# Nanobody designs against a ribosomal subunit interface protein

The nanobody covered a stretch of β-strands, the loop joining two of them and the edge of a neighbouring helix on a ribosomal subunit interface protein from the Bacteroidota/Chlorobiota group. This surface mixed acidic side chains and exposed valines on the strands with basic residues on the helix. All structures and changes in binding described here were computed, and none was confirmed by measurement.

Target sequence: MTTEVTFRHFDAKKHPTLHDMALESADKFTQYHSTILSTHVEFTNEPEEKVVEFRVNANGKVVVASDNTDDFKKSLAGAEDKMIRQLKKLKTKTNNHDHERFAPETDKPEF

Starting nanobody: QVQLVESGGGSVQAGGSLRLSCAASGSSFIILYMGWYRQAPGKQRELVAAIYGDGSIKYADFVKGRFTISRDNAKNTVYLQMNSLKPEDTAVYYCKARVVLLLPGGGNEPYWGQGTQVTVSS

Folding the sequences together gives this model.
Amino acid sequence: MTTEVTFRHFDAKKHPTLHDMALESADKFTQYHSTILSTHVEFTNEPEEKVVEFRVNANGKVVVASDNTDDFKKSLAGAEDKMIRQLKKLKTKTNNHDHERFAPETDKPEF
Amino acid sequence: QVQLVESGGGSVQAGGSLRLSCAASGSSFIILYMGWYRQAPGKQRELVAAIYGDGSIKYADFVKGRFTISRDNAKNTVYLQMNSLKPEDTAVYYCKARVVLLLPGGGNEPYWGQGTQVTVSS
């Protein structure tokens, strides 16, 4: 299991706790899925908002979630909650085939 | 790449309604979120509403229940129903999508529409 943390458009040294917080979030995902192969966390600073994205390889399925607020710590917490929610849905997908999410069921994949 | 097509802007009297649409098109992407931002003259562009891949929704505080964001997953389209419009809602409204490109080397990137003018007269 590997976790990679990336920072875009800002100086990561000005936010020294974000890297460790991201690792903490990634560790939590293992509680919601038995096979997490990798996690990538990306922090992006934009004029309108601070964005956090999680990209998780759960046993060959790539799951993505993000949040965007005025503060990276809030965005990280929001994205974490969304990722956990999606990981939980992987189990219920076998019982209900209706995909109501924005992202299409074009699970191609992972590339 | 991804293209965003907005429609539905225009002029309306205070208290009126407008419905904005934005369709995302292109190939080999997953939408992380789509939403609406607005920019009035001399102001910074600000979030109005966003909807995420998991179906969750966020509204800016100034919306106060007057606007509703919704989506059609089959068409990769979002809508903003704007009710009880006020003159201070006058702005250019931009659709934004943040997507993950499924091509090699692809990352998450923001895409913006060209903007549609909303004008609310007293």

Numbering is sequential along each chain and follows no antibody scheme. Every mutation was in the nanobody, or binder, and each design was made from and compared with the best design so far.

At the start, the binder's Arg45, Lys58, Lys96 and Arg98 formed salt bridges with acidic target residues, while its Asp54 and Glu109 paired with the target's Arg85 and Arg8, respectively.

## 1. G53V and S56H

With G53V and S56H in CDR2, predicted affinity decreased. The binder's Gly53 had made no stable contact, and valine only grazed the target's Val64, Gln86 and Pro104. His56 rested against the target's Lys82, whereas serine had lightly touched both Lys82 and Arg85. These contacts did not explain the loss, and the starting design was retained.

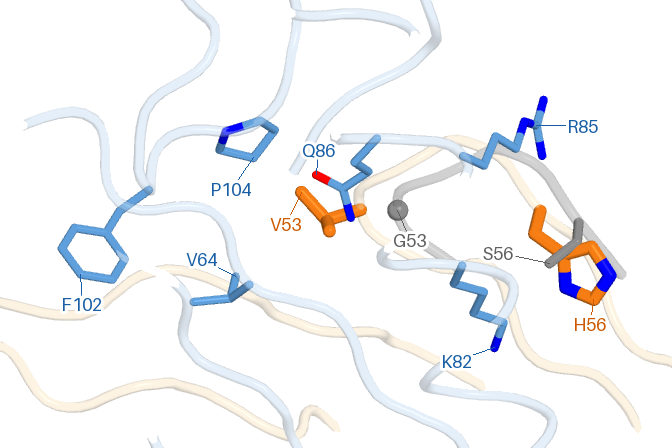
G53V and S56H near the target's Val64, Lys82, Arg85 and Gln86, with old side chains in gray, new ones in orange and target residues in blue. Each close-up shows one of several predicted models, with close polar atoms joined by dashes; the text follows the consensus of the predictions, so the two can differ.

## 2. M34I and G53A

M34I in CDR1 and G53A in CDR2 gave a better predicted binder. Neither original residue had held a lasting contact. Ile34 now lay against the target's C-terminal Phe111, a natural partner for a hydrophobic side chain, and Ala53 brushed the target's Val64, Lys108 and Pro109.

The binder's Tyr52, Asp54 and Val100 also gained packing against the target's Ser66, Gln86 and Arg55, respectively, although its Arg45 lost packing against Glu48. The fit seemed closer overall, and both mutations were carried forward.

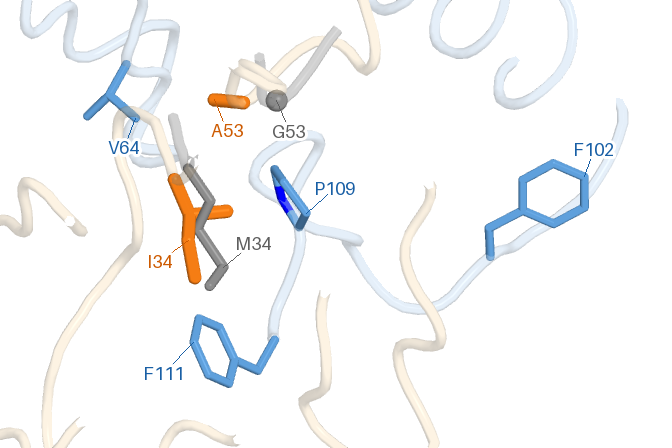
M34I and G53A with the target's Val64, Phe102, Pro109 and Phe111.

## 3. K58S and R98N

Predicted affinity fell sharply with K58S in CDR2 and R98N in CDR3, and the complex could not be modelled reliably. The binder's Lys58 had formed a salt bridge with the target's Asp67 and a hydrogen bond to the Asn68 backbone. Its Arg98 had paired with Glu46 and lain against Val51. Short, neutral replacements probably lacked both the reach and the charge for these roles. Design 2 remained the best so far.

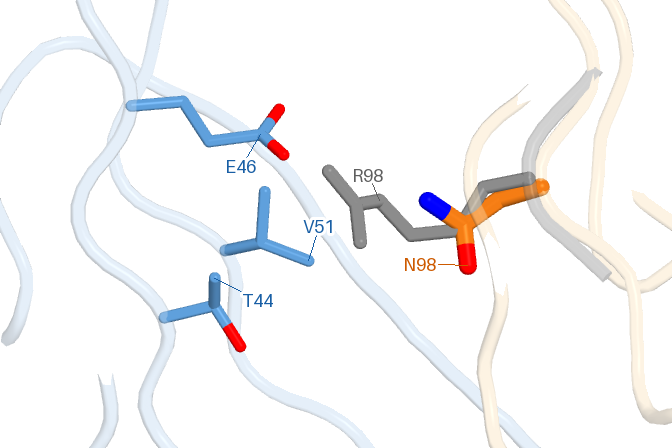
R98N laid onto the earlier design's pose, with the target's Thr44, Glu46 and Val51.

## 4. A53G and N108S

The reversion A53G, with N108S in CDR3, left predicted affinity about the same. The binder's Ser108 kept asparagine's backbone hydrogen bond to the target's Arg8 and its hydrogen bond to Glu53, but lost the bond to Glu42 and the packing against Glu53. Gly53 only skimmed the target's Pro109.

The packing that the binder's Tyr52, Asp54 and Val100 had gained in design 2 disappeared, and that of Arg45 returned, suggesting that the Ala53 methyl group influenced how the binder sat. Neither mutation was kept.

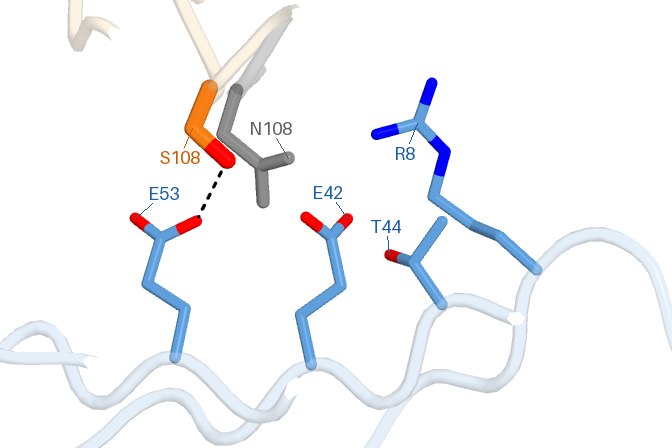
N108S with the target's Arg8, Glu42, Thr44 and Glu53.

## 5. N108S and P110A

When N108S was paired with P110A, also in CDR3, the predicted effect was positive. The binder's Ser108 gave up packing against the target's Glu53 but preserved the hydrogen bonds to Arg8, Glu42 and Glu53. Ala110, like the proline, made only glancing contact with the target's Glu46, and the binder's Arg45 settled back against Glu48.

Removing proline may have let the loop adjust, but this design also differed from design 4 in keeping Ala53, so the cause was not isolated. It became the best design so far.

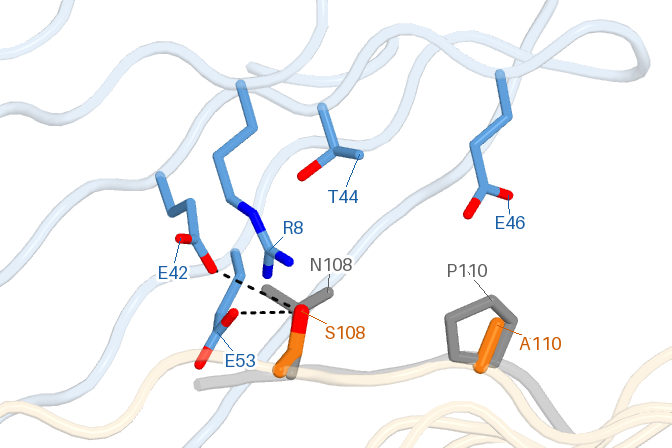
N108S and P110A with the target's Arg8, Glu42, Glu46 and Glu53.

## 6. I30M and R98I

I30M in CDR1 and R98I in CDR3 produced a much poorer predicted binder, with no dependable binding arrangement. The binder's Ile30 had rested on the target's Val64, and its Arg98 had formed a salt bridge with Glu46. Isoleucine removed the likely repulsion between Arg98 and the target's nearby Arg8, but could not pair with a carboxylate. That seemed a more probable cause than the hydrophobic swap at position 30. Design 5 stayed ahead.

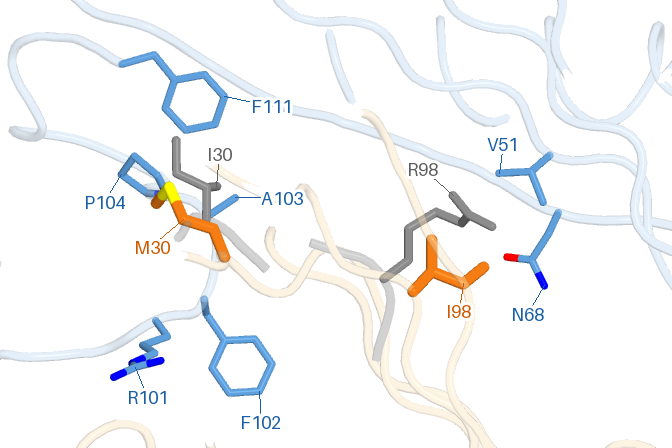
I30M and R98I with target residues including Val51, Asn68, Phe102 and Phe111.

## 7. L101I and S108D

The predicted effect of L101I and S108D, both in CDR3, was strongly negative, and the binder's placement became uncertain. Its Leu101 had made no persistent contact, whereas Ser108 had hydrogen-bonded to the target's Glu42 and Glu53. Aspartate would put a negative charge beside those carboxylates, a plausible source of repulsion despite the nearby Arg8. An effect of Ile101 on loop shape could not be excluded. Both mutations were dropped.

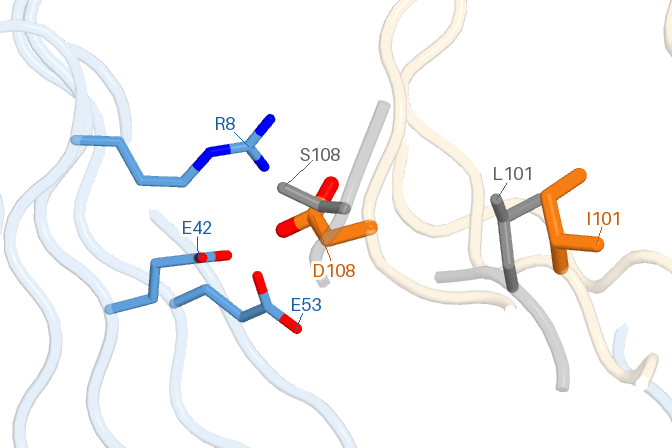
S108D and L101I laid onto the earlier design's pose, with the target's Arg8, Glu42 and Glu53.

## 8. S28G and F29L

Predicted affinity was essentially unchanged by S28G and F29L in CDR1. Neither original residue had engaged the target consistently. Gly28 did not either, and Leu29 only brushed the target's Phe111. The binder's Ala53 and Arg71 gained packing against the target's Pro109 and Glu110, respectively, with no clear benefit. These CDR1 positions appeared peripheral, and design 5 remained the best so far.

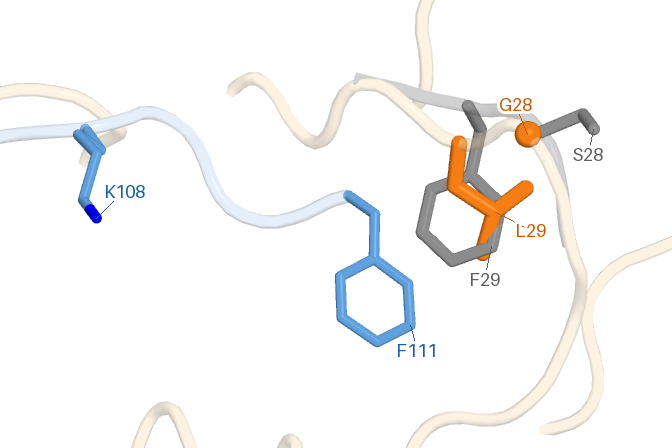
S28G and F29L with the target's Lys108 and Phe111.

## 9. S28V and L32I

S28V and L32I in CDR1 made a poorer predicted binder. Position 28 again had no stable contact. The binder's Leu32 had spanned the target's Glu53, Val64 and Ser66, but isoleucine no longer reached Ser66. Branching closer to the backbone probably covered this patch less well, and new packing between the binder's Val100 and the target's Val64 evidently did not compensate. The pair was discarded.

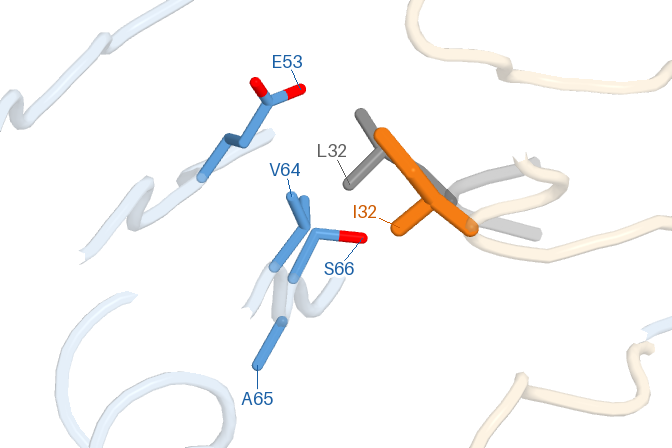
L32I with the target's Glu53, Val64, Ala65 and Ser66.

## 10. S28L and L32Y

Predicted affinity rose with S28L and L32Y. The binder's Tyr32 retained leucine's contacts with the target's Glu53, Val64 and Ser66 and extended to Ala65. The binder's Arg98 also gained a salt bridge with the target's Glu53.

A broad aromatic ring suits an exposed strand surface, where it can cover both side chains and backbone. Since Leu28, like serine, made no lasting contact, tyrosine was the likelier contributor, although it was not tested alone. This became the best design so far.

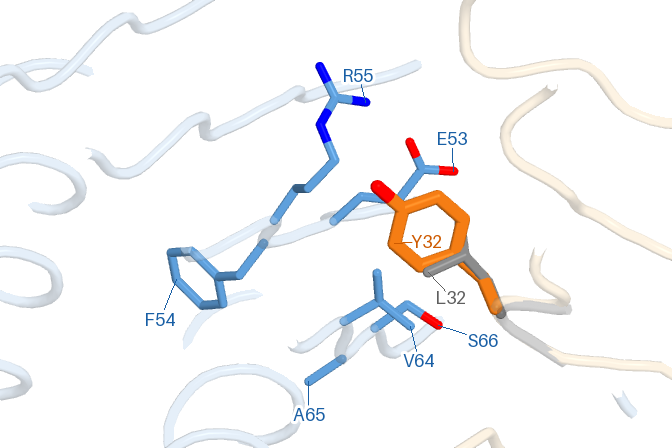
L32Y with the target's Glu53, Arg55, Val64, Ala65 and Ser66.

## 11. I31N and Y33K

With I31N and Y33K in CDR1, predicted affinity decreased greatly, and no trustworthy complex emerged. The binder's Ile31 had nestled against the target's Phe111, while Tyr33 had hydrogen-bonded to Glu49 and leaned on Asn68. Asparagine offered little hydrophobic surface. Lysine could in principle pair with Glu49, but lacked tyrosine's rigid, flat ring. Either change could have been responsible, and design 10 was retained.

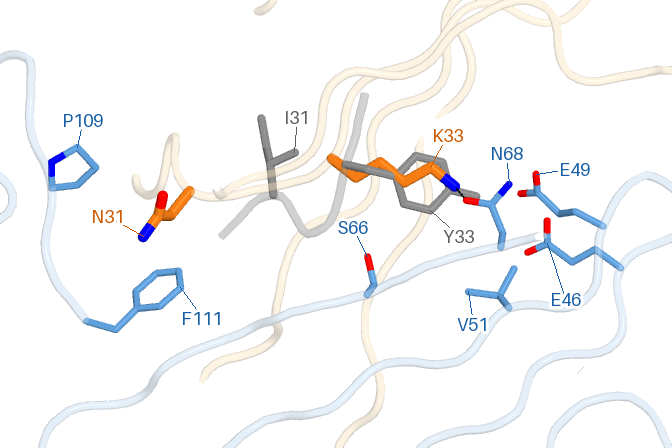
I31N and Y33K with the target's Glu49, Asn68, Pro109 and Phe111.

## 12. Y33L and S56Y

Y33L in CDR1 and S56Y in CDR2 also gave a far poorer predicted binder, without a well-defined position on the target. Leucine could not reproduce the hydrogen bond from the binder's Tyr33 to the target's Glu49. Ser56 had only skirted the target's Lys82 and Arg85, where tyrosine might have been too bulky. That would fit the decrease with histidine in design 1, though neither was isolated. Design 10 kept its place.

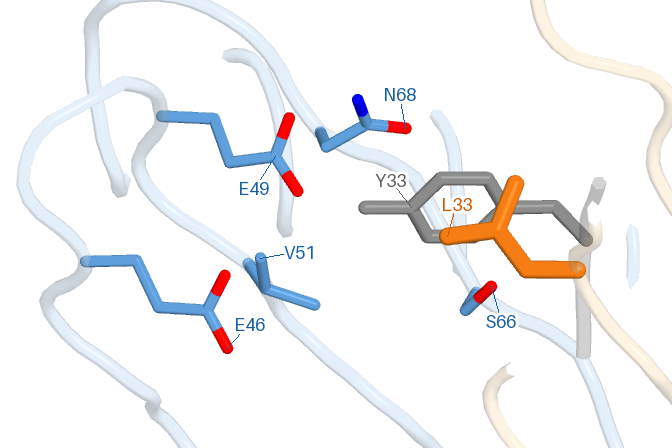
Y33L with the target's Glu46, Glu49, Val51 and Asn68.

## 13. D54Y and S108D

D54Y in CDR2 and S108D in CDR3 had a large negative predicted effect, leaving the binding geometry unresolved. The binder's Asp54 had formed a salt bridge with the target's Arg85 and fitted against Lys82 and Gln86. Tyrosine removed that charge and added bulk. Asp108 again replaced a neutral hydrogen-bond partner of the target's Glu53 with a like charge, so both sites offered plausible explanations. Neither mutation was carried forward.

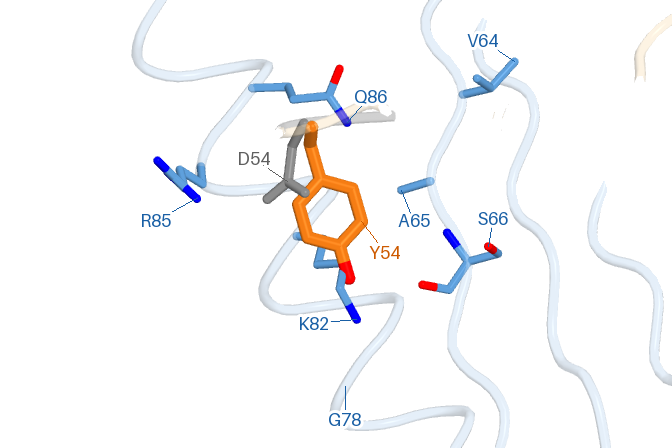
D54Y laid onto the earlier design's pose, with target residues including Lys82, Arg85 and Gln86.

## 14. I30L and R98Q

Predicted affinity fell steeply with I30L and R98Q, and the modelled complex was unreliable. The binder's Ile30 had covered the target's Val62 and Val64. Its Arg98 had formed salt bridges with Glu46 and Glu53 while lying across Val51. Glutamine can donate hydrogen bonds but carries no charge. Together with the asparagine and isoleucine results, this pointed to a need for positive charge at position 98, although each came with another mutation. Design 10 remained the best so far.

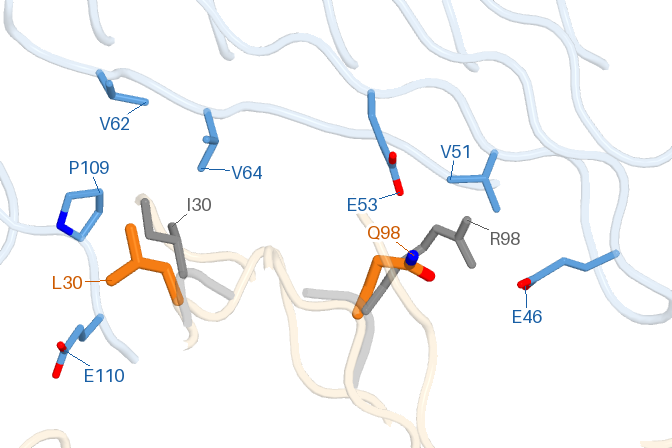
I30L and R98Q laid onto the earlier design's pose, with the target's Glu46, Val51, Glu53, Val62 and Val64.

## 15. Y32F and K96V

Y32F in CDR1 and K96V in CDR3 yielded a much poorer predicted binder that could not be placed with confidence. Phenylalanine preserved the ring that had covered the target's Glu53 and Val64 through Ser66. Valine, however, could not supply the salt bridges from the binder's Lys96 to the target's Glu46 and Glu49. The lost charge was the likelier cause, leaving the value of the tyrosine hydroxyl unknown. Both mutations were set aside.

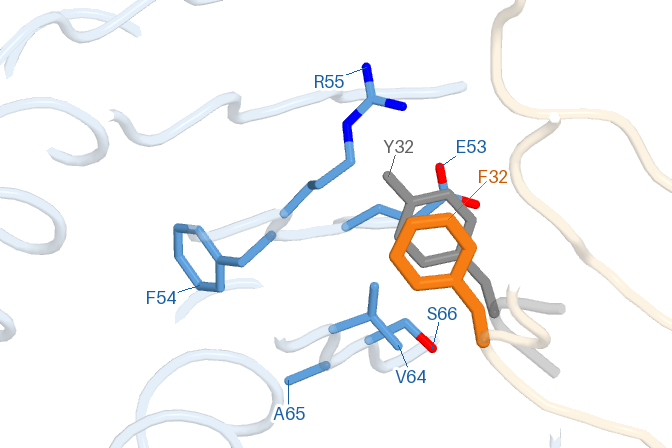
Y32F with the target's Glu53, Arg55, Val64, Ala65 and Ser66.

## 16. D54E and S108K

Predicted affinity decreased markedly with D54E and S108K, and the binder shifted on the target. Its Glu54 still lay against the target's Lys82 and Gln86 but lost the salt bridge to Arg85. Lys108 made no stable contact, forfeiting serine's hydrogen bonds to the target's Arg8 and Glu53. The binder's Tyr32 also slipped off the target's Ala65.

Both charges looked suitable for their acidic or basic partners, so the longer side chains may simply have fitted badly. Design 10 stayed ahead.

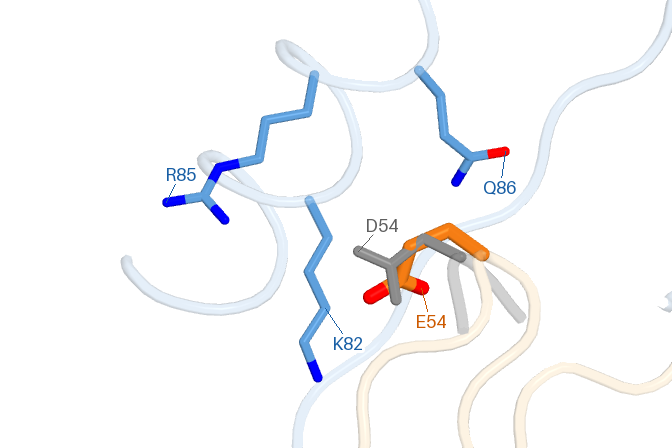
D54E with the target's Lys82, Arg85 and Gln86.

## 17. Y32G and I34H

The predicted effect of Y32G and I34H in CDR1 was strongly negative. The binder's Gly32 lost all of tyrosine's packing on the strands, and His34 did not maintain isoleucine's contact with the target's Phe111.

The binder moved, losing its Arg98 salt bridge to the target's Glu53 and the packing of its Tyr37 and Trp112 against Glu49 and Glu48, respectively. Its Ile30 gained a contact with the target's Lys108. Removing nonpolar surface from CDR1 apparently unsettled the wider interface, and the mutations were not kept.

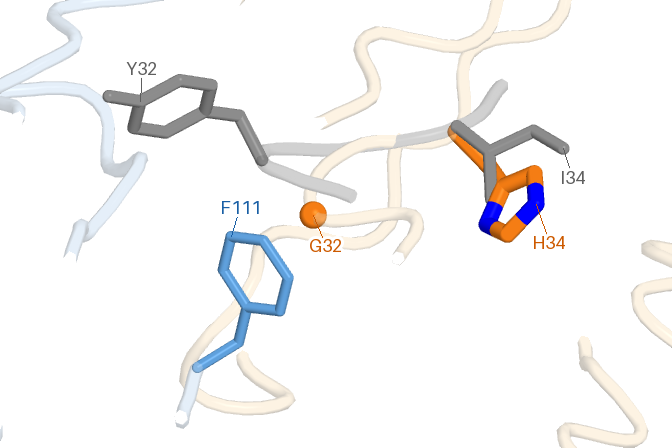
Y32G and I34H, with the old binder laid onto the new pose and the target's Phe111 drawn.

## What the predictions favored

Design 10 was the best overall, carrying S28L, L32Y, M34I, G53A, N108S and P110A. It was a far better predicted binder than the start, and its interface was modelled with confidence.

Final nanobody: QVQLVESGGGSVQAGGSLRLSCAASGSLFIIYYIGWYRQAPGKQRELVAAIYADGSIKYADFVKGRFTISRDNAKNTVYLQMNSLKPEDTAVYYCKARVVLLLPGGGSEAYWGQGTQVTVSS

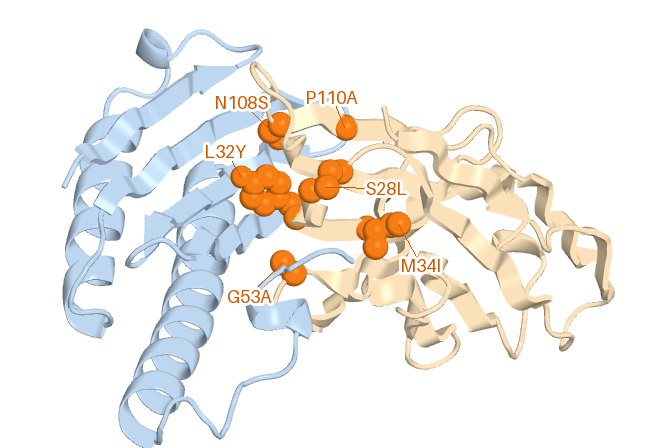
The whole final complex, with the target in pale blue, the binder in pale orange and side chains that differ from the start as orange spheres.

Mutations came in pairs, so preferences at individual positions remained inferences. The predictions favored long, positively charged binder side chains facing the target's acidic residues: Lys96 at Glu46 and Glu49, Arg98 at Glu46 and Glu53, and Lys58 at Asp67. The binder's Arg45, which paired with Glu48, was never varied.

On the target's strands, they favored the binder's Tyr32 over Val64 through Ser66, Ile30 against Val62 and Val64, and Tyr33 between Glu49 and Asn68. The binder's hydrophobic Ile31 and Ile34, joined by framework Arg71 and Val78, lay against the target's Phe111, although a chain terminus may be more mobile than a model suggests.

Elsewhere, compact binder residues fared best: Asp54 opposite the target's Arg85, alanine or glycine at 53, serine at 56, and a neutral hydrogen-bonding serine or asparagine at 108. Binder positions 28 and 29 appeared more tolerant. The predictions argued against neutralizing the binder's basic residues at 58, 96 and 98, placing either charge at 108, adding bulk to CDR2 beside the target's helix, or removing nonpolar surface from the middle of CDR1.